Q: What chemical problem does this site pose?

A: The target, a PadR-family transcription regulator domain from Nostocales, mixes positively charged arginines with exposed aromatic and aliphatic side chains. A binder has to accommodate the charges while covering the greasy surface between them. Every structure and binding outcome here is computed, not measured.

Q: The target sequence: MGDTTTKKVREAAYPLSDLEEIILSVLSGRDKLYGLQISKTIEAGSGGKLQIGFGSLYPALRRLEARKLVESQWGDEEPEERGGARRRYYKITSSGEEVLREKINIRESIAKYEPVIA

The starting 67-residue minibinder: KKEVKEKLEKKLKEAEKNGFNEDELEAYAENLFDQLDVDEDEEVEFWGMVDKFLEKIKKKEEEEEEQ

Predicted structure:
């Protein structure tokens, strides 16, 4: 019975936006990061070519968390040390890793495929 | 939720006048936003206020460096 596999593939095949894919790529294989770290990592890792504002970043994180591709939790930091505020940390889930890997694999497979006869 | 947006505006004005640490400002805004129960459009608007502030400060810093 392929229903479970088919359902999982369909859920994983729901479109990731370019930004959502980039966020998952930042989080993949890493310990938790907070939003400013994610934003700065994208900018630095792209050589300054991608500059993601919080108005794009946080809604994308919210969508990823709603799909359970990312999860978040408040940190244990002392509030007084940072002006009375804890940080919210984000981490990719195993489902998020699977979705990211599948998208990369599909793209690589297409790129290597011999063009069909038209 | 008007009160939360007003608190953010006040914090941003104080930060511009008195100086700020970006890391602490982002953390403040994140905790303030946690008090909101809003849809995605309002979330974009809230964080858009922070983005516009940071862009404004970045432009001022670039102008000072160019002299």
């Amino acid at each position: 019975m392929g229903d479970t596999t088919t359902k999982k593939v369909r859920e994983a095949a729901y479109p990731l936006s370019d930004l959502e894919e980039i966020i998952l790529s930042v989080l993949s294989g890493r310990d938790k990061l907070y939003g400013l770290q994610i934003s700065k990592t994208i900018e630095a890792g792209s050589g300054g070519k991608l500059q993601i504002g919080f108005g794009s970043l946080y809604p994308a994180l919210r969508r990823l968390e709603a799909r359970k591709l990312v999860e978040s939790q408040w940190g244990d930091e002392e509030p007084e040390e940072r002006g009375g505020a804890r940080r919210r940390y984000y981490k990719i889930t195993s489902s998020g890793e699977e979705v990211l890997r599948e998208k990369i694999n599909i793209r690589e497979s297409i790129a290597k495929y011999e063009p069909v006869i038209a | 939720k008007k009160e939360v947006k007003e608190k953010l505006e006040k914090k941003l004005k104080e930060a511009e006048k008195n100086g700020f640490n970006e890391d602490e400002l982002e953390a403040y805004a994140e905790n303030l936003f946690d008090q909101l129960d809003v849809d995605e459009d309002e979330e974009v608007e809230f964080w858009g206020m922070v983005d516009k502030f940071l862009e404004k400060i970045k432009k001022k810093e670039e102008e000072e460096e160019e002299q």

Edited residues are the binder's, and the partners they touch are the target's. Round one is E22H/E43L. Glu22 touches Leu36 and pairs with Lys40, while Glu43 touches Tyr58 and Pro59 and pairs with Arg62. Is affinity predicted to rise or fall?

A: Neither, so the starting design remains the incumbent. His22 meets Phe54, and Leu43 lies against Pro59 and Arg62. New packing may offset the two lost salt bridges.

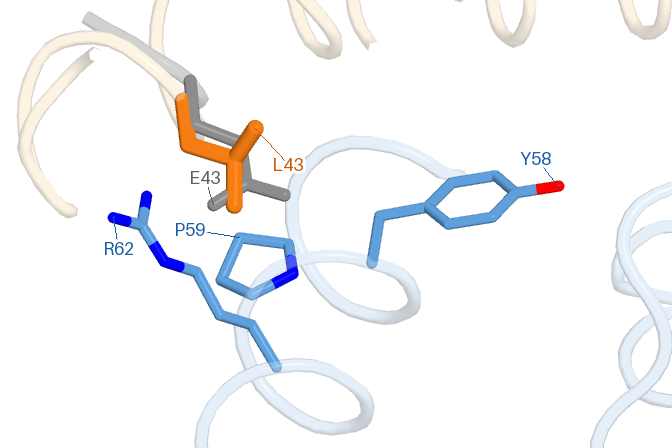
E43L beside Tyr58, Pro59 and Arg62, with the old side chain gray, the new one orange and target residues blue. Throughout, dashed lines are the polar contacts of just the one model drawn; only those that persist from model to model count as bonds in the text.

Q: Next is D39W/D51Y. Asp39, in a loop, has no steady partner. Asp51, on helix 3, touches Gly53 and hydrogen-bonds to the backbone of Phe54 and Gly55. Is the modelled binding stronger or weaker?

A: Far weaker, with no reliable placement on the target. Tyrosine probably cannot replace a small carboxylate against that backbone, though the tryptophan may contribute.

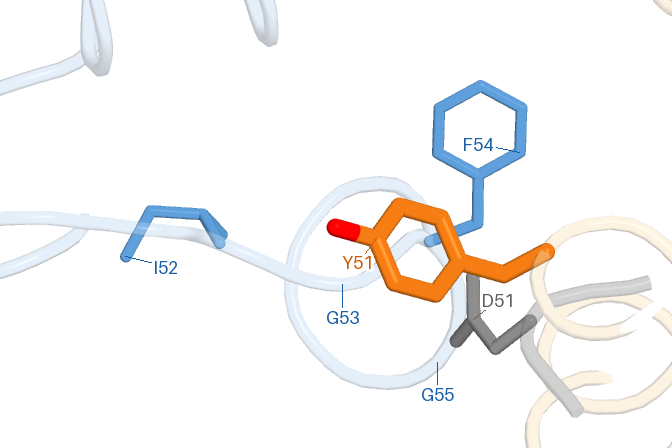
D51Y with target Gly53, Phe54 and Gly55.

Q: E40D/D51E keeps both charges, changing that same Asp51 and a Glu40 that touches Pro59 and pairs with Arg63. Should it bind more tightly?

A: No, less tightly in the prediction. Asp40 switches to Arg62, and Glu51 touches only Gly53, losing the backbone hydrogen bonds. Reach appears to matter as well as charge.

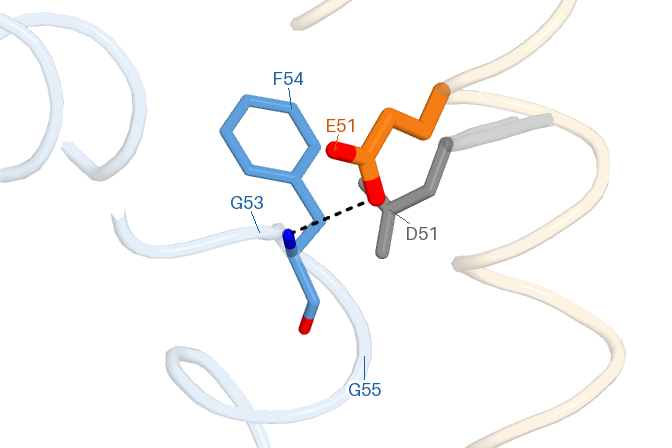
D51E with target Gly53, Phe54 and Gly55.

Q: D23E/A27D alters helix 2. Asp23 hydrogen-bonds to Tyr34, touches Leu36 and pairs with Arg87; Ala27 only grazes Ala85, Arg86 and Arg87. Does predicted affinity go up or down?

A: Up, making this the incumbent. Glu23 keeps those partners and adds packing on Tyr34, while Asp27 forms salt bridges with Arg82 and Arg87. An extra acid plausibly suits this arginine-rich loop, though neither edit is tested alone.

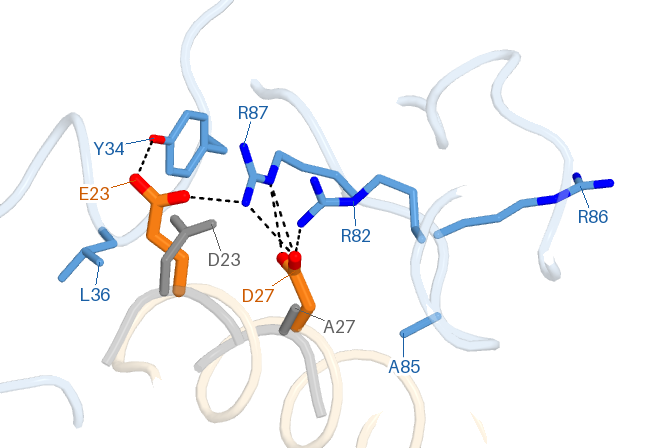
D23E/A27D with target Tyr34, Leu36, Arg82 and Arg87.

Q: In D34L/V44P, Asp34 starts against Trp74 and paired with Arg88, and Val44 rests on Pro59. Is a stronger or weaker binder expected?

A: Weaker. Leu34 hardly reaches Trp74. Pro44 still meets Pro59, but binder Glu40 loses Pro59 and Arg63. Proline lacks a backbone NH and may distort helix 3.

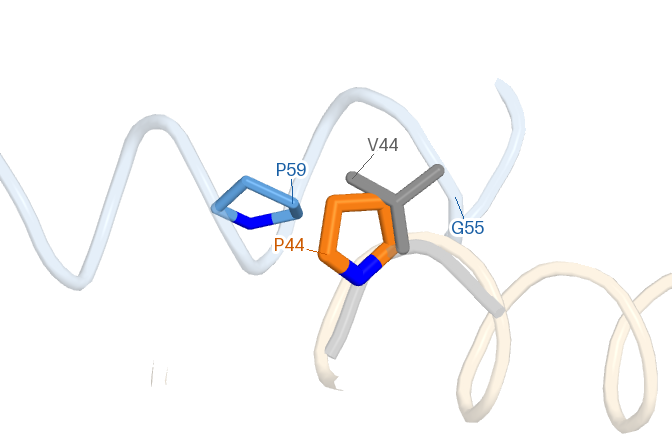
V44P with target Gly55 and Pro59.

Q: Now E30N/N31H. Glu30 touches Tyr58 and Arg88 and hydrogen-bonds to Tyr90. Asn31 touches Trp74 and Ala85 and hydrogen-bonds to the Arg86 backbone. Is modelled binding tighter?

A: Yes, and both edits join the incumbent. Asn30 hydrogen-bonds to Tyr58 and packs against it, Trp74 and Arg88; His31 keeps only Ala85. Binder Glu26 gains a hydrogen bond to the Gly35 backbone, while binder Asp34 loses its Arg88 salt bridge. The shorter amide may seat helix 2 better among the aromatics, but the credit cannot be divided.

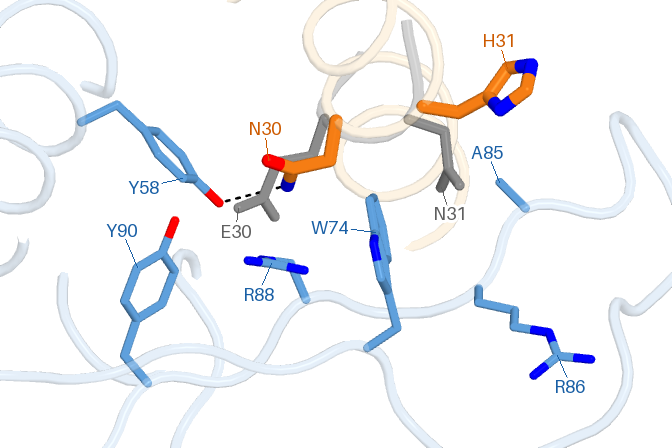
E30N/N31H with target Tyr58, Trp74, Ala85 and Arg88.

Q: E22R/D27P replaces Glu22, paired with Lys40, and Asp27, which lies along Ala85, Arg86 and Arg87 and pairs with the last. Is affinity predicted to be gained or lost?

A: Lost, by a wide margin. Arg22 touches Leu36 and Pro27 touches Ala85 and Arg87, but both salt bridges are gone. Positive charge near Lys40 and proline within a helix are both plausible liabilities.

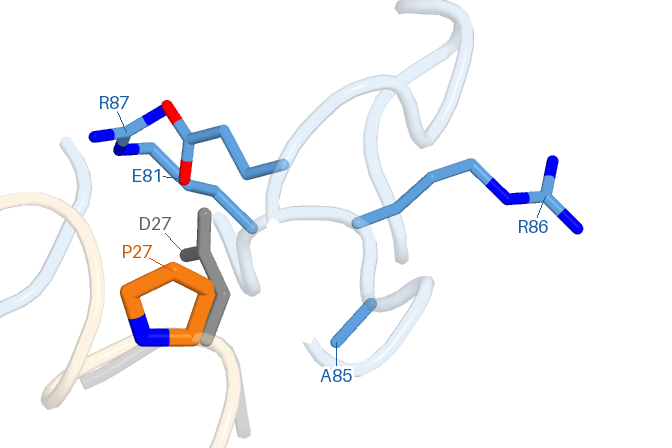
D27P with target Ala85, Arg86 and Arg87.

Q: For N18T/L54F, Asn18 on helix 1 has no lasting contact, and binder Leu54 rests on target Phe54. Stronger or weaker in the model?

A: Weaker. Thr18 reaches Arg82 and the new ring adds Leu36, while binder Glu40 loses Arg63. The added bulk may shift helix 3, though the contacts do not settle it.

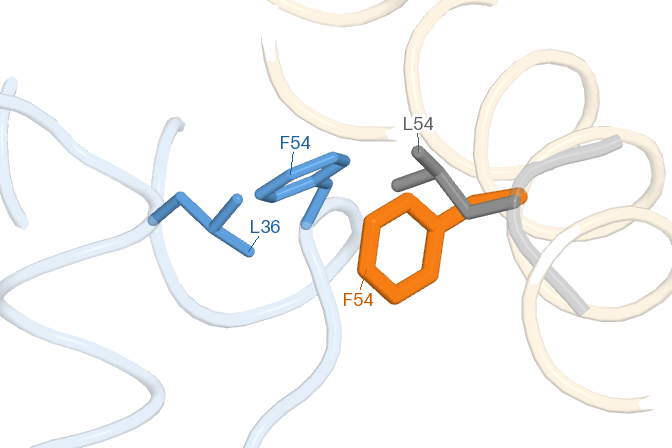
Binder edit L54F with target Leu36 and Phe54.

Q: E22Y/F33W removes the Glu22 pairing with Lys40 and enlarges Phe33, which lies against Arg62. Is tighter binding expected?

A: No, much looser. Tyr22 touches Leu36, Trp33 stays on Arg62, and binder Glu40 again loses Arg63. Lost charge pairs may contribute, although round one tolerates losing the one to Lys40.

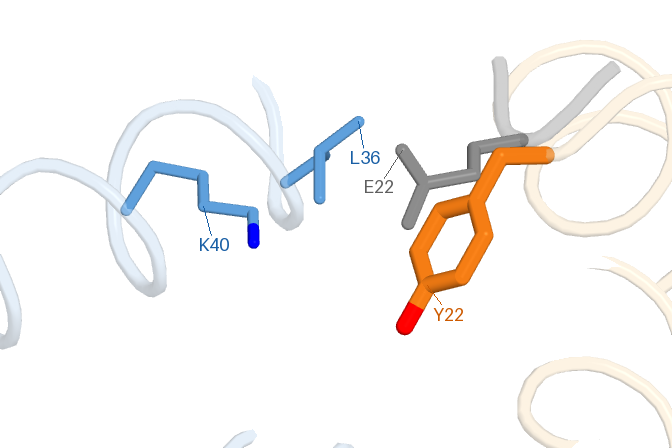
E22Y with target Leu36 and Lys40.

Q: F20M/E23Q changes Phe20, a loop residue without a steady partner, and Glu23, which touches Leu36 and hydrogen-bonds to Tyr34. Does computed affinity rise or fall?

A: Neither, and the incumbent stays. Met20 finds no partner. Gln23 loses the hydrogen bond but packs on Tyr34, Leu36 and Arg87, suggesting that shape matters more than charge here.

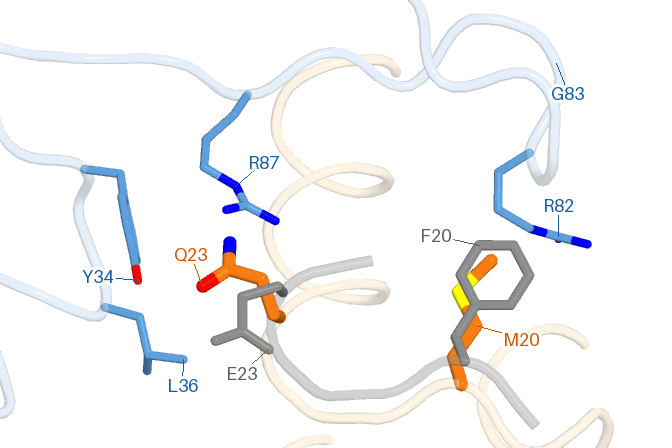
F20M/E23Q with target Tyr34, Leu36, Arg82 and Arg87.

Q: Then E26H/F33S. Glu26 hydrogen-bonds to Tyr58 and the backbone of Gly35 and Leu36, and also touches Phe54. Phe33 covers Arg62. Is the predicted binder stronger or weaker?

A: Much weaker. His26 keeps Leu36, Phe54 and Tyr58 but loses both backbone bonds, and Ser33 loses Arg62. A carboxylate can accept hydrogen bonds from neighbouring backbone NH groups, which histidine probably cannot match.

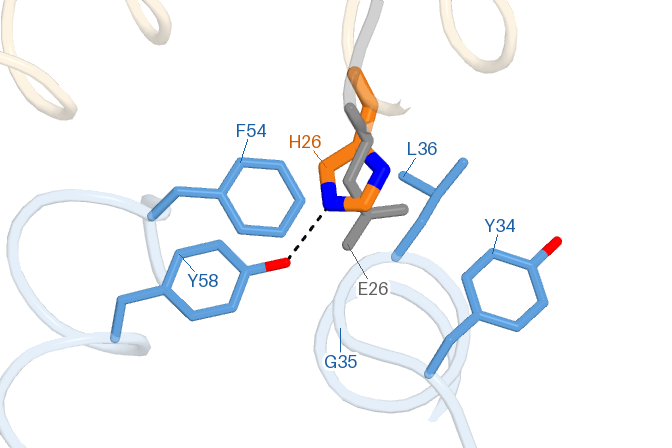
E26H with target Gly35, Leu36, Phe54 and Tyr58.

Q: E26G/W47F removes that Glu26 side chain and shrinks Trp47, which lies against Phe54 and Tyr58. Does it bind more tightly in the model?

A: No, far less tightly, and no convincing complex emerges. Glycine offers no side-chain hydrogen bonds, and phenylalanine likely covers less of the aromatic patch.

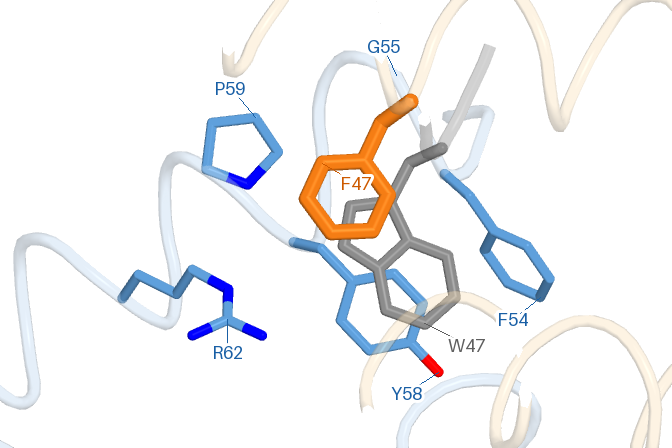
W47F with target Phe54, Tyr58 and Pro59.

Q: In E24P/Y28I, Glu24 pairs with Arg82 and Tyr28 only brushes Ala85. Is a gain or loss of affinity expected?

A: A loss. Pro24 has no steady partner, and Ile28 still just brushes Ala85. The missing salt bridge is a likely cause, perhaps alongside a change in helix 2.

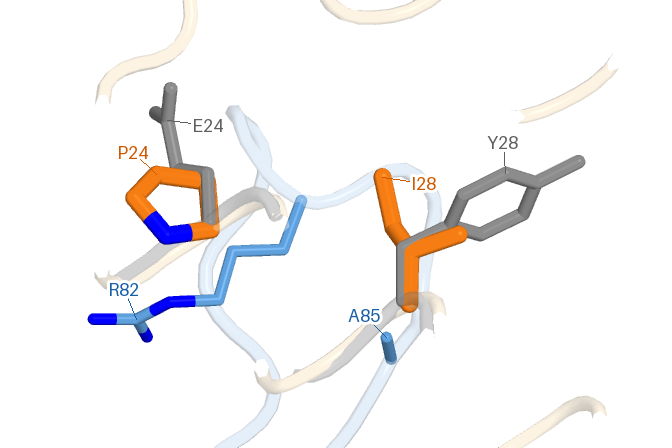
E24P/Y28I with target Arg82 and Ala85.

Q: E22I/D27E gives up the Glu22 pairing with Lys40 and lengthens Asp27, which runs along Ala85 to Arg87. Stronger or weaker, as computed?

A: Far weaker. Ile22 touches Leu36. Glu27 keeps the Arg87 salt bridge but leaves Ala85 and Arg86, and binder Glu26 loses both backbone bonds. The longer acid may push helix 2 out of position.

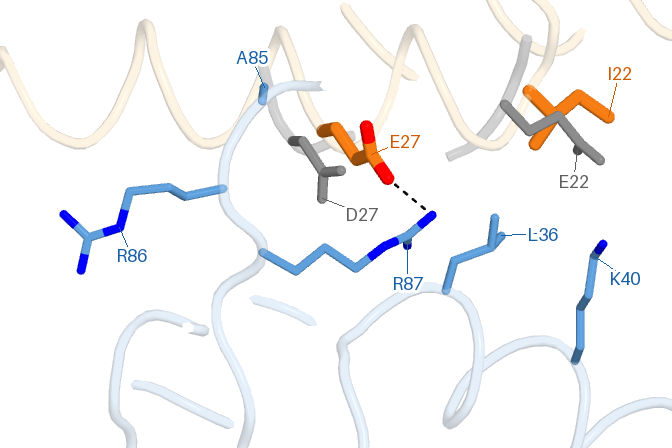
E22I/D27E with target Leu36, Lys40, Ala85 and Arg87.

Q: E26R/V50L reverses the charge of Glu26, bonded to Gly35, Leu36 and Tyr58, and enlarges Val50, which skims Phe54. Is the predicted binding tighter?

A: No, it is far looser, and the binder's placement is uncertain. Arginine donates hydrogen bonds where the target backbone seems to need an acceptor. Leu50 cannot be judged separately.

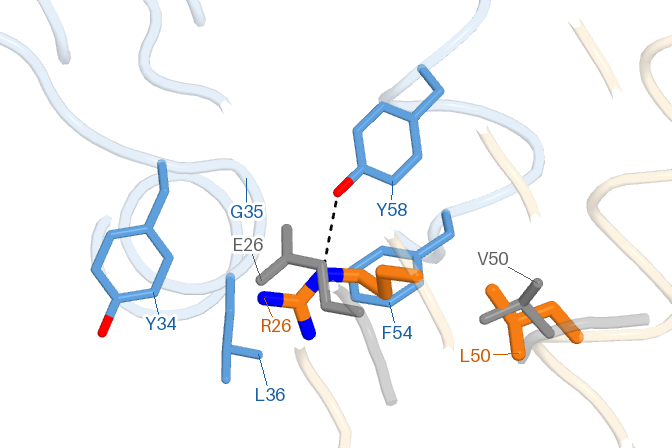
E26R/V50L with target Gly35, Leu36, Phe54 and Tyr58.

Q: With G19L/E43N, loop residue Gly19 has no regular partner, while Glu43 touches Pro59 and pairs with Arg62. Does modelled affinity climb or drop?

A: It drops sharply. Leu19 finds no partner, Asn43 keeps only Pro59, and binder Glu40 swaps Arg63 for Arg62. Leucine at 43 still touches Arg62 in round one, so losing that contact may matter more than losing charge. Replacing glycine could also strain the loop.

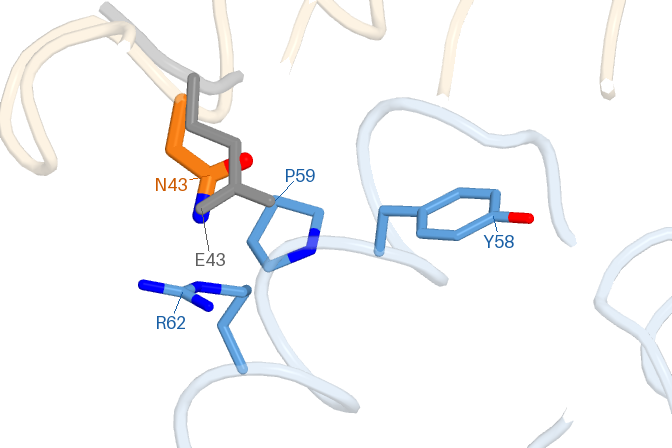
E43N with target Tyr58, Pro59 and Arg62.

Q: E26I/W47L puts aliphatic side chains in place of the hydrogen-bonding Glu26 and of Trp47, which covers Phe54 and Tyr58. Is it expected to be stronger or weaker?

A: Far weaker, with no dependable binding arrangement. Isoleucine cannot accept those hydrogen bonds, and leucine presumably covers less of the rings.

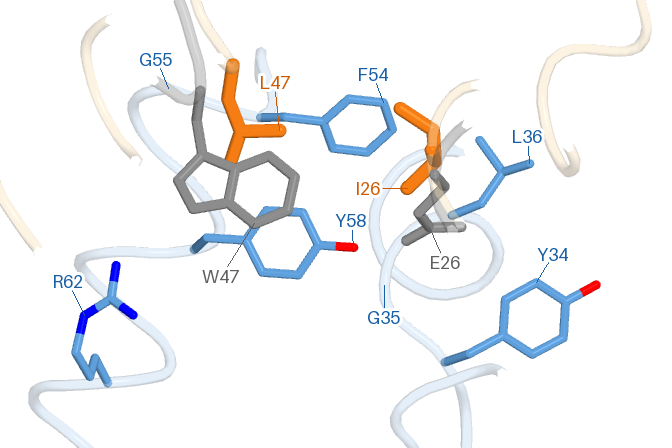
E26I/W47L with target Gly35, Leu36, Phe54 and Tyr58.

Q: Which design is best overall?

A: The round-six incumbent, carrying D23E/A27D/E30N/N31H. It has a confidently modelled interface and is predicted to bind far better than the start.

Its sequence: KKEVKEKLEKKLKEAEKNGFNEEELEDYANHLFDQLDVDEDEEVEFWGMVDKFLEKIKKKEEEEEEQ

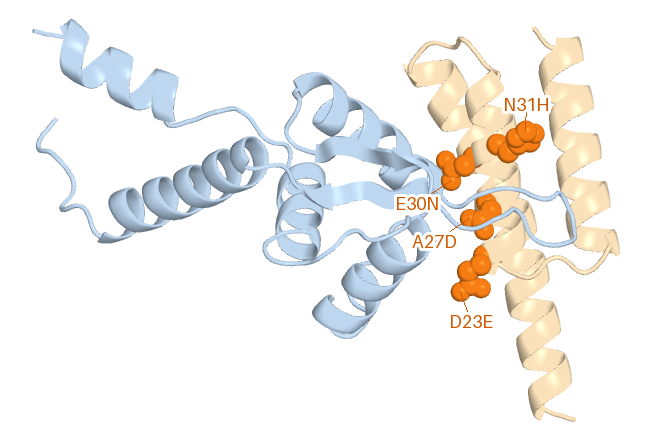
The final complex, with the target pale blue, the binder pale orange and side chains that differ from the start as orange spheres.

Q: What does this target want from a binder?

A: The predictions favor short or precisely placed hydrogen-bond acceptors around an aromatic contact. On the binder, that means Glu26 against the Gly35 and Leu36 backbone, Asp51 against the Phe54 and Gly55 backbone, and Trp47 over Phe54 and Tyr58. Asp27 fits the Arg87 loop, and Asn30, alongside His31, fits between Tyr58 and Trp74. Binder acids at 22, 24, 40 and 43 meet target Lys40, Arg82, Arg63 and Arg62, although 43 appears to tolerate leucine, as 23 does glutamine.

The predictions disfavor replacing Glu26, lengthening Asp27 or Asp51, shrinking Trp47, changing Phe33 and putting proline into the interface helices. Since every edit comes paired with another, these preferences remain inferences.